# Shaping a minibinder for a histidine-containing phosphotransfer protein

The starting design is a 94-residue minibinder that rests against a largely helical surface of its target, a histidine-containing phosphotransfer protein from Salicaceae. Every structure and binding outcome described here comes from computational prediction, not measurement.

Target sequence: MHSSSLRFSLSLNFSLLLFCGATFFSSAMAGLAALEALTEQLYDFIQSMEDDGIVDYHFKDCYNMKEANGPFLFIELVPTYISDSETTLEEMTTELDQPLVNFKHLEQLCTRLKGGTSCIGACRVATSCGELRRAAIARNKDNCLLRLEMIKGDFSILRNKLEAFLEVTDMILVRLERRIVTNDYQGC

Starting binder: MSKFEKAQEALLNYFKENNAENGEEMLRAFKEFLRKYKKAIDTGDFDDDFDDDFDFDDFEDFDDLGDKLSLEQRIFIFLFSRYKGLNFPDFFDD

Folding the sequences together gives this model.
């Protein structure tokens, strides 16, 4: 019965060690573990978008630029891209609804959307922008309408992924801000 | 300062030094800034005086321009042309 007595003794001592250690490390380890898990979730999310062909390696490069350029650059890039893209797609839709389509204006809008899309490496949307631009050069309204619907579909998938990414980023920033405020309060 | 913040400050100072006060003047000044200082965006060093044979005005398509620019330069152009809180005109929409 030495095995049963040893298990009880180790279990009792282990429980006491866990209680004392868990009380001290519980708050600190929970906060650090949550921040580490969110950071890993971001990297896994970026990799999944790349594996699915939604973005290429440029998106990861953009995210990693925070080391040299500070977090401001990336925090502004993604929301600005989403907003600019939504405005541009709305303008494309409005243009193709006109009785006389200004295909040169549509080309300019394609260039605008592709420019921002290429900055974040959204290769699928960028390819679709090129197809719409060629349809606009050819002055083929039916093909422009088809290509615009394809861009909207591709962008909807991309936007949903980017919005989910921003939610995780926001949770990380909230946790970092709380730690900064707590440290500043004690410093004062 | 980050490289982005240095580039932003340099551009705003360039506008002041060249009396660029409206959208058309700022667009012209921005294109000239890029011609002269696009490499400085990558380094954050705007004290160097250098001649750059890159002509931004020769490109009518952003795709062609993107092949000639670094990722940092492209992001700077995109963000600054659309940056909230500045009354900065959109360079790529005319």
């Amino acid at each position: 019965m030495h095995s049963s007595s040893l298990r009880f003794s180790l279990s009792l001592n282990f429980s006491l060690l866990l209680f004392c250690g868990a009380t001290f490390f519980s708050s600190a380890m929970a906060g650090l573990a949550a921040l580490e898990a969110l950071t890993e979730q971001l990297y896994d999310f970026i990799q999944s978008m790349e594996d699915d062909g939604i973005v290429d390696y440029h998106f990861k490069d953009c995210y990693n630029m925070k080391e040299a350029n500070g977090p401001f650059l990336f925090i502004e890039l993604v929301p600005t891209y989403i907003s600019d893209s939504e405005t541009t797609l709305e303008e494309m839709t409005t243009e193709l609804d006109q009785p006389l389509v200004n295909f040169k204006h549509l080309e300019q809008l394609c260039t605008r959307l592709k420019g921002g899309t290429s900055c974040i490496g959204a290769c699928r949307v960028a390819t679709s922008c090129g197809e719409l631009r060629r349809a606009a050069i050819a002055r083929n309204k039916d093909n422009c309408l088809l290509r615009l619907e394809m861009i909207k579909g591709d962008f909807s998938i991309l936007r949903n992924k980017l919005e989910a990414f921003l939610e995780v980023t926001d949770m990380i920033l909230v946790r970092l801000e709380r730690r900064i405020v707590t440290n500043d309060y004690q410093g004062c | 300062m980050s490289k982005f913040e240095k580039a932003q400050e340099a551009l705003l100072n360039y506008f002041k030094e060249n009396n660029a006060e409206n959208g058309e003047e700022m667009l012209r000044a921005f294109k000239e800034f890029l011609r002269k200082y696009k490499k400085a965006i990558d380094t954050g060093d705007f004290d160097d005086d250098f001649d750059d044979d890159f002509d931004f005005d020769d490109f009518e398509d952003f795709d062609d321009l993107g092949d000639k620019l670094s990722l940092e330069q492209r992001i700077f152009i995109f963000l600054f042309s659309r940056y909230k809180g500045l009354n900065f005109p959109d360079f790529f929409d005319d």

The binder's helix 4 supplies much of the contact. Its L71, I75, F78 and L79 cover a mostly nonpolar patch that includes target M65, L73, L77, Y81 and C119. On the same helix, E72 hydrogen-bonds to target N69, and R82 forms a salt bridge with target D84.

Near the binder's N-terminus, S2 and F4 meet target N69, F72 and L73. In and beside helix 3, binder F62 lies against target G115, while binder D61 and D63 pair with target R133 and K114, respectively.

Each variant is made from, and compared with, the best design so far, called the reference.

## 1. N87D

How would you describe the impact of N87D on binding? Negative, according to the prediction. Binder N87 sits in a loop and has no consistent contact with the target, yet with aspartate there the binder cannot be placed reliably. No lost contact at this position explains the result. The starting design remains the reference.

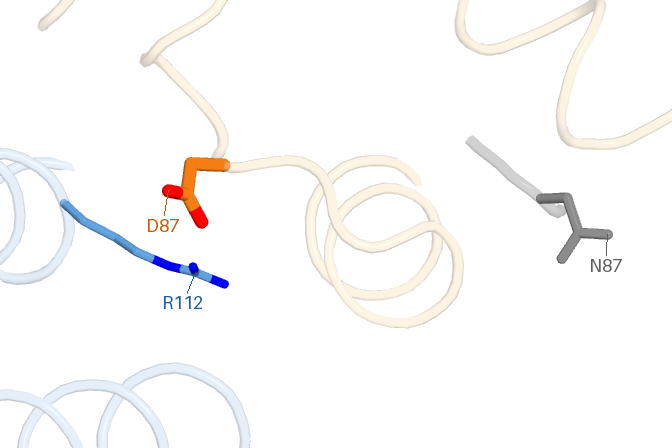
N87D near target R112, with the variant laid onto the earlier pose, the old side chain in gray, the new one in orange and the target residue in blue. The close-ups each come from a single predicted structure, whose polar contacts are dashed; some don't hold up in repeat predictions, and the text doesn't count them.

## 2. L79A and R82T

Is the variant with L79A and R82T predicted to bind the target more strongly? No, it appears comparable. In helix 4, binder L79 touches target E76, L77 and T80, whereas alanine reaches only L77. Threonine at 82 gives up the salt bridge to target D84 and lies against T80 and Y81, but it also removes a positive charge near target R112.

The binder shifts, pairing its D61 with target K114 and its R74 with target H58, while some contacts of its F4, E72 and I75 disappear. Gains and losses may cancel. Neither mutation is kept.

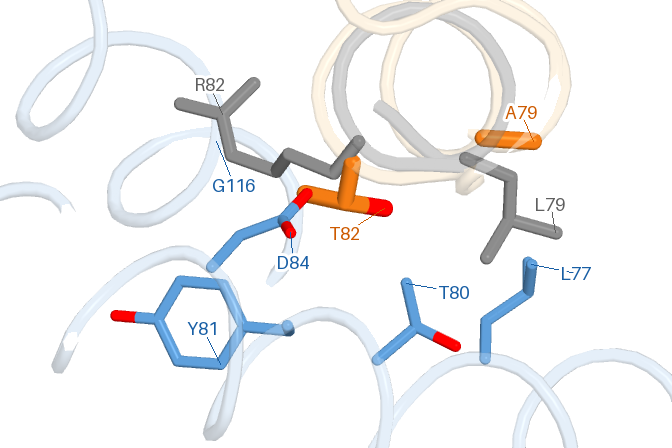
L79A and R82T with target L77, T80, Y81 and D84, the old binder laid onto the new pose.

## 3. P89A

Does the P89A variant show enhanced affinity over the reference? Yes, its predicted affinity is enhanced. Proline in this binder loop makes no steady contact, while alanine settles against target Q108 and T111. Nearby, binder N87 and F88 now meet target R112 and G115, and binder I75 reaches target C119. Proline restricts the backbone, so replacing it plausibly lets the loop fit the surface. P89A is carried forward.

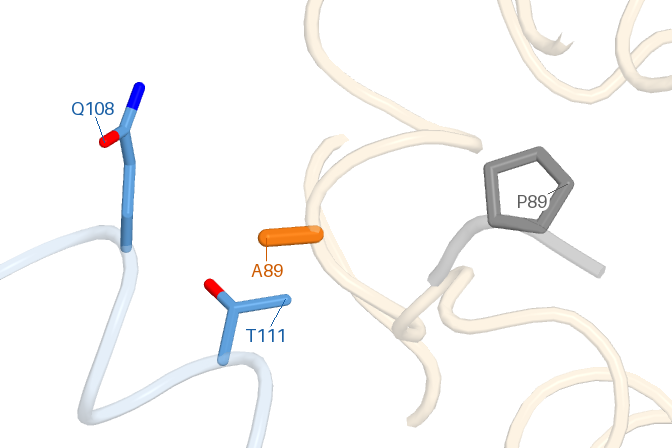
P89A with target Q108 and T111, the old binder laid onto the new pose.

## 4. A89T

After A89T, how well is this binder expected to bind? Probably about as well as before. Threonine keeps the loop's contact with target T111 and exchanges Q108 for R112. Either small side chain seems acceptable, which fits the idea that the earlier gain comes from removing proline. The reference keeps alanine.

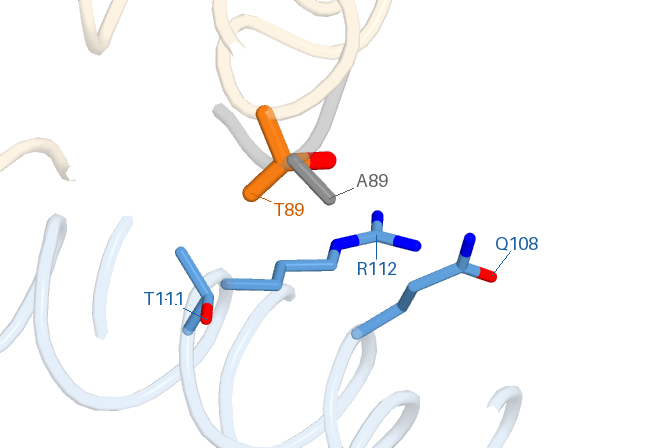
A89T beside target Q108, T111 and R112.

## 5. K3L

How would you describe the impact of K3L on binding? Strongly negative, the prediction suggests. Binder K3, at the start of helix 1, only grazes target A68 and N69, but the leucine variant has no dependable bound position. Such light contact does not account for so large a loss. Lysine stays.

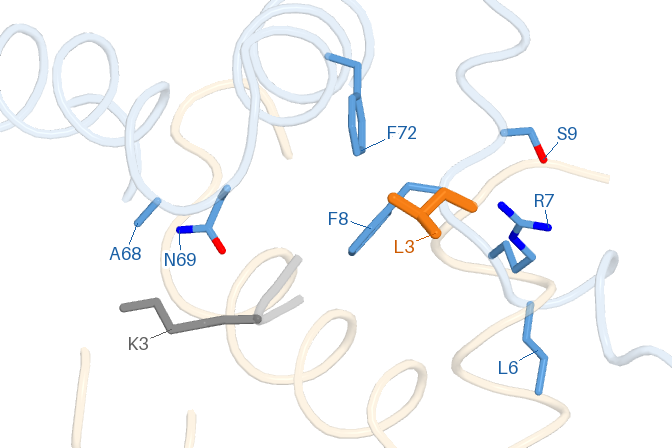
K3L near target A68, N69 and F72, with the variant laid onto the earlier pose.

## 6. F76Y

Is the F76Y variant predicted to bind the target more strongly? No, it appears to bind far more weakly. Binder F76 belongs to helix 4 but has no regular partner on the target, and tyrosine leaves the arrangement of the complex uncertain. The added hydroxyl might disturb the packing that supports this helix, though the contacts do not show a cause. The mutation is dropped.

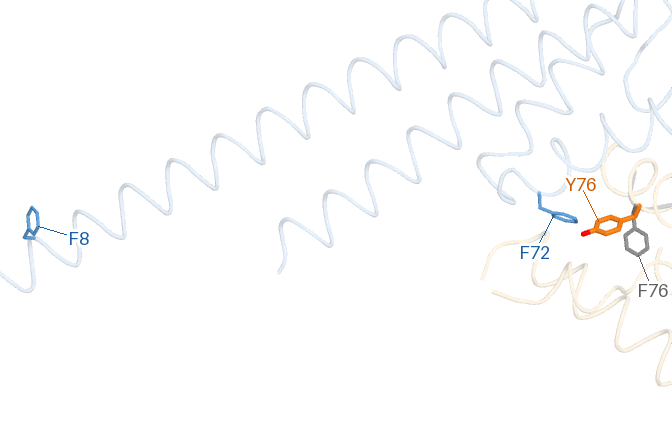
F76Y with target F8 and F72.

## 7. Q8M

Does the Q8M variant show enhanced affinity over the reference? No, its computed affinity is comparable. Neither glutamine nor methionine at this helix 1 position engages the target consistently, which may be why exchanging a polar side chain for a nonpolar one matters little. The reference keeps Q8.

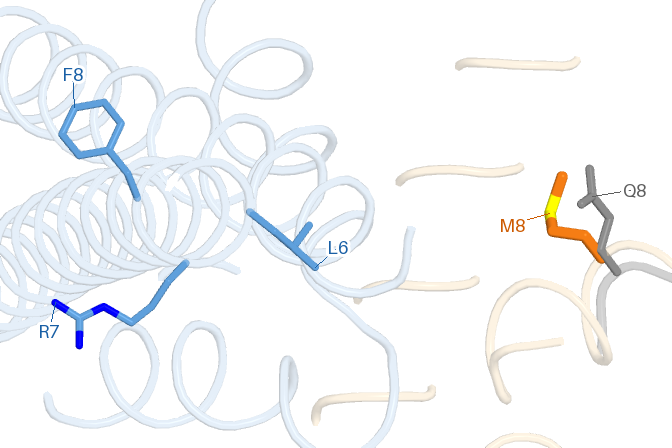
Q8M with target L6, R7 and F8.

## 8. F78Y

After F78Y, how well does this binder bind? Probably about as well as before, as modelled. Binder F78, in helix 4, nestles among target L77, T80, Y81, D84, G116 and C119. Tyrosine preserves much of that packing, exchanges T80 for G115 and hydrogen-bonds to D84.

Elsewhere, binder F4 loses target L73 and binder N87 loses target R112. The site seems to accept either ring, with no net benefit from the hydroxyl. Phenylalanine is retained.

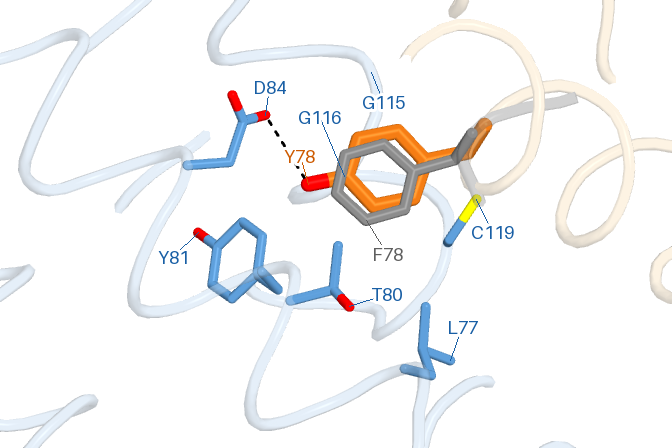
F78Y among target L77, T80, Y81, D84, G115, G116 and C119.

## 9. K3M

How would you describe the impact of K3M on predicted binding? Strongly negative, most likely. Methionine replaces a lysine that just brushes target A68 and N69, and no reliable pose results. Since leucine behaves alike, the start of binder helix 1 may need a charged or polar residue here, for reasons the contacts do not reveal. K3 stays.

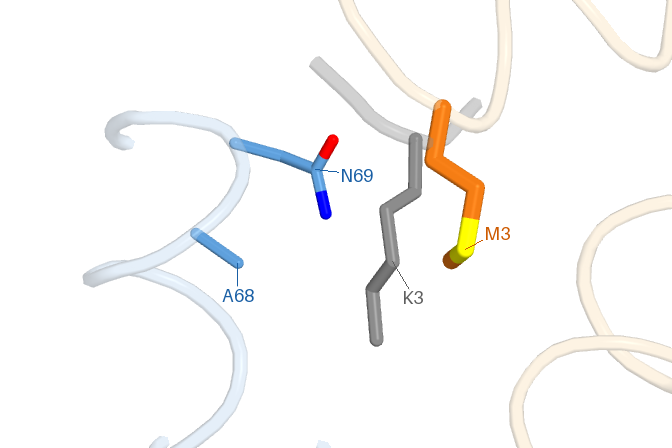
K3M beside target A68 and N69.

## 10. D61E

Is the D61E variant predicted to bind the target more strongly? No, it appears to bind much more weakly. In the reference, binder D61 lies in the loop before helix 3 and skims target T111, K114 and R133. Glutamate carries the same charge toward this basic patch, yet the binder no longer docks convincingly. Charge alone seems insufficient, and aspartate's shorter side chain may suit the entry into the helix. Aspartate is kept.

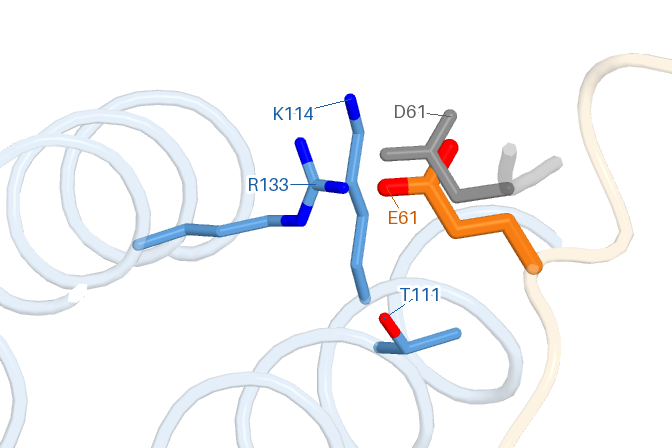
Binder mutation D61E with target T111, K114 and R133.

## 11. S2T and G66W

Does the variant with S2T and G66W show enhanced affinity over the reference? Yes, enhanced in the prediction. At the binder's N-terminus, threonine rests on target N69 as serine does. In helix 3, tryptophan reaches target G115 from a position where glycine has no steady contact. Binder F62 also gains target T111, while binder N87 loses target R112.

A glycine in a target helix leaves room for a broad ring to approach the backbone, which offers a plausible explanation. Neither mutation is tested alone, however, so the credit belongs to the pair. Both enter the reference.

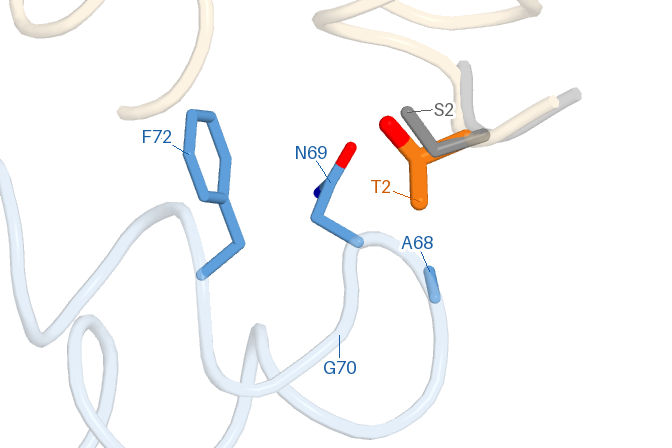
S2T with target A68, N69, G70 and F72.

## 12. D63Q and W66L

After D63Q and W66L, how well is this binder expected to bind? Probably far less well than before. In the reference, binder D63 forms a salt bridge with target K114, and binder W66 covers target G115. The variant strips helix 3 of both the charge and the ring, and its placement becomes unreliable. Either loss, or both, could be responsible. Neither mutation is kept.

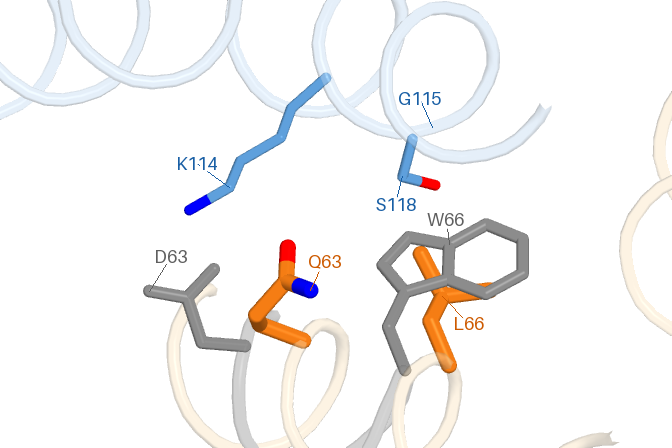
D63Q and W66L with target K114, G115 and S118.

## 13. L79T

How would you describe the impact of L79T on binding? It is predicted to be negative. Binder L79 presses against target L77 and T80, whereas threonine scarcely reaches L77. Size may not be the whole reason, since the smaller alanine is tolerated in variant 2, albeit with R82T and a shifted pose. Threonine is also polar and branched near the backbone, which probably suits neither helix 4 nor the nonpolar patch. Leucine stays.

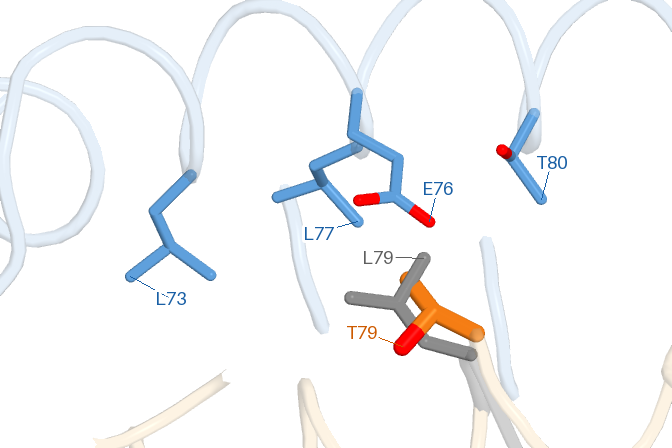
L79T with target L73, E76, L77 and T80.

## 14. Y83R

Is the Y83R variant predicted to bind the target more strongly? Yes, it appears to bind more strongly. Tyrosine at this helix 4 position makes no lasting contact, while arginine forms a salt bridge with target E76. Its long, positive side chain suits an acidic residue bordering the nonpolar patch, and this apparently outweighs the lost contact between binder A89 and target Q108. Y83R is carried forward.

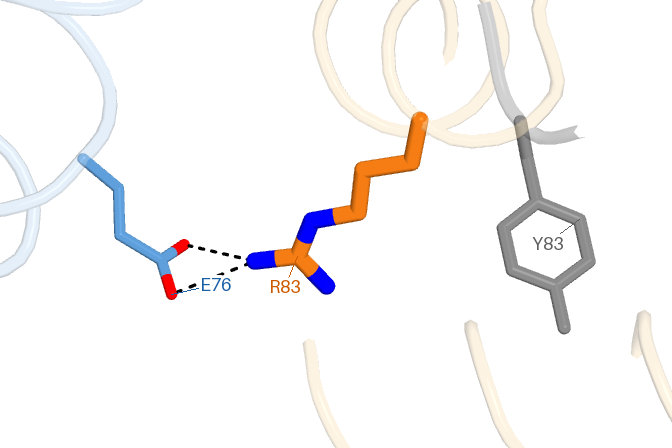
Y83R with target E76.

## 15. F4A

Does the F4A variant show enhanced affinity over the reference? No, its predicted affinity is greatly diminished. Binder F4, in helix 1, lies against target F72 and makes a backbone hydrogen bond to target N69. Alanine keeps neither interaction, suggesting that the ring helps hold this end of the binder in place. Farther away, binder D93 gains target Q108 and binder F88 loses target R112. The reference keeps F4.

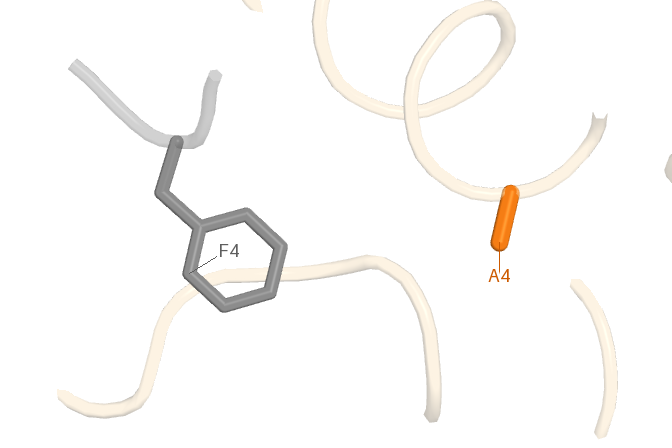
F4A, with the old binder laid onto the new pose and no target residue close enough to draw.

## 16. D90L

After D90L, how well does this binder bind? Probably better than before, by the prediction. Aspartate in the binder's C-terminal loop hardly meets target Q108, whereas leucine packs against it. Binder D63 also adds packing with target K114, and binder L79 with target L73. An uncharged side chain may lie along the glutamine more readily than a carboxylate, which prefers to stay in water. D90L joins the reference.

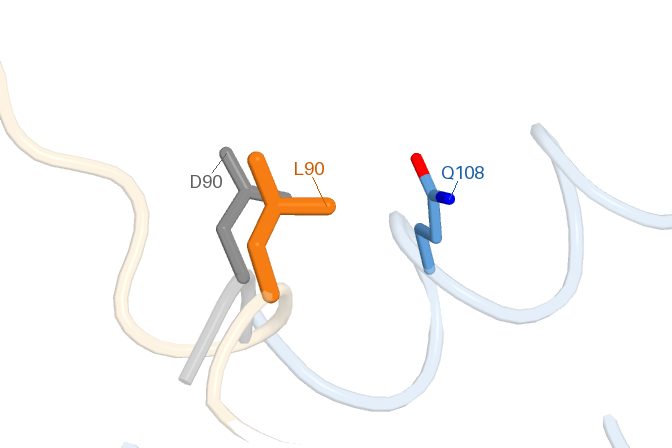
D90L with target Q108.

## 17. R82Y

How would you describe the impact of R82Y on predicted binding? Negligible, most likely. Both side chains at this helix 4 position contact target T80 and D84. Tyrosine gives up the salt bridge to D84, but hydrogen-bonds to target S83 and removes the like charge near target R112. Binder L79 also loses target L73. These changes seem to balance, and arginine is retained.

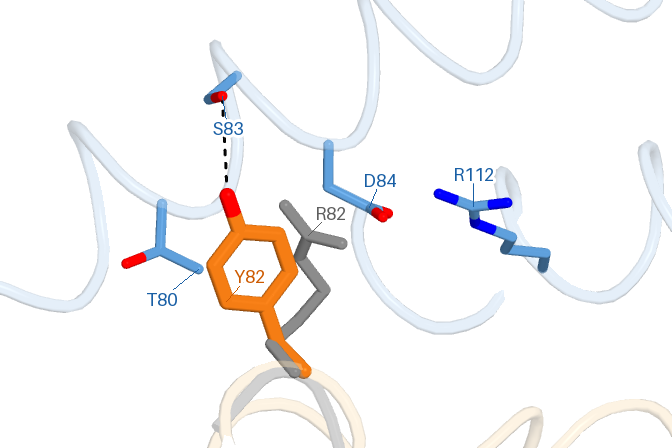
R82Y with target T80, S83, D84 and R112.

## The best design of the series

The top-ranked design carries S2T, G66W, Y83R, P89A and D90L. Its predicted binding is far better than that of the start, and its interface is modelled with confidence.

Final binder: MTKFEKAQEALLNYFKENNAENGEEMLRAFKEFLRKYKKAIDTGDFDDDFDDDFDFDDFEDFDDLWDKLSLEQRIFIFLFSRRKGLNFALFFDD

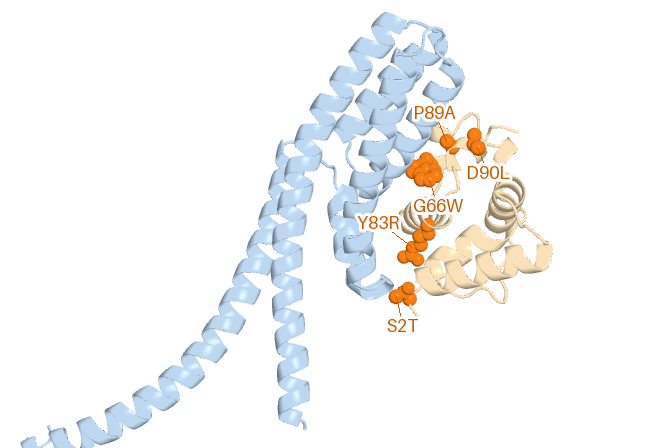
The whole final complex, with the target in pale blue, the binder in pale orange and the side chains that differ from the start as orange spheres.

## What this target wants from a binder

The predictions favor a nonpolar face on binder helix 4, with L71, I75, an aromatic ring at 78 and leucine at 79 covering the patch around target M65, L77 and C119. Positions 71 and 75 are never varied, so their role is inferred from contacts. At the edge, arginine at binder position 83 is favored opposite target E76, while position 82 accepts arginine or tyrosine.

Around that helix, the favored design holds F4 near target F72 and L73, pairs D63 with target K114 and lays F62 and W66 over target G115, although positions 63 and 66 are tested only in double mutations and 62 not at all. The binder's C-terminal loop fares best with alanine or threonine at 89 and leucine at 90, near target Q108 and T111.

The predictions disfavor alanine at binder position 4, threonine at 79 and proline at 89. They also warn against leucine or methionine at 3 and against the seemingly mild D61E, F76Y and N87D, so a residue with little direct contact is not necessarily free to change.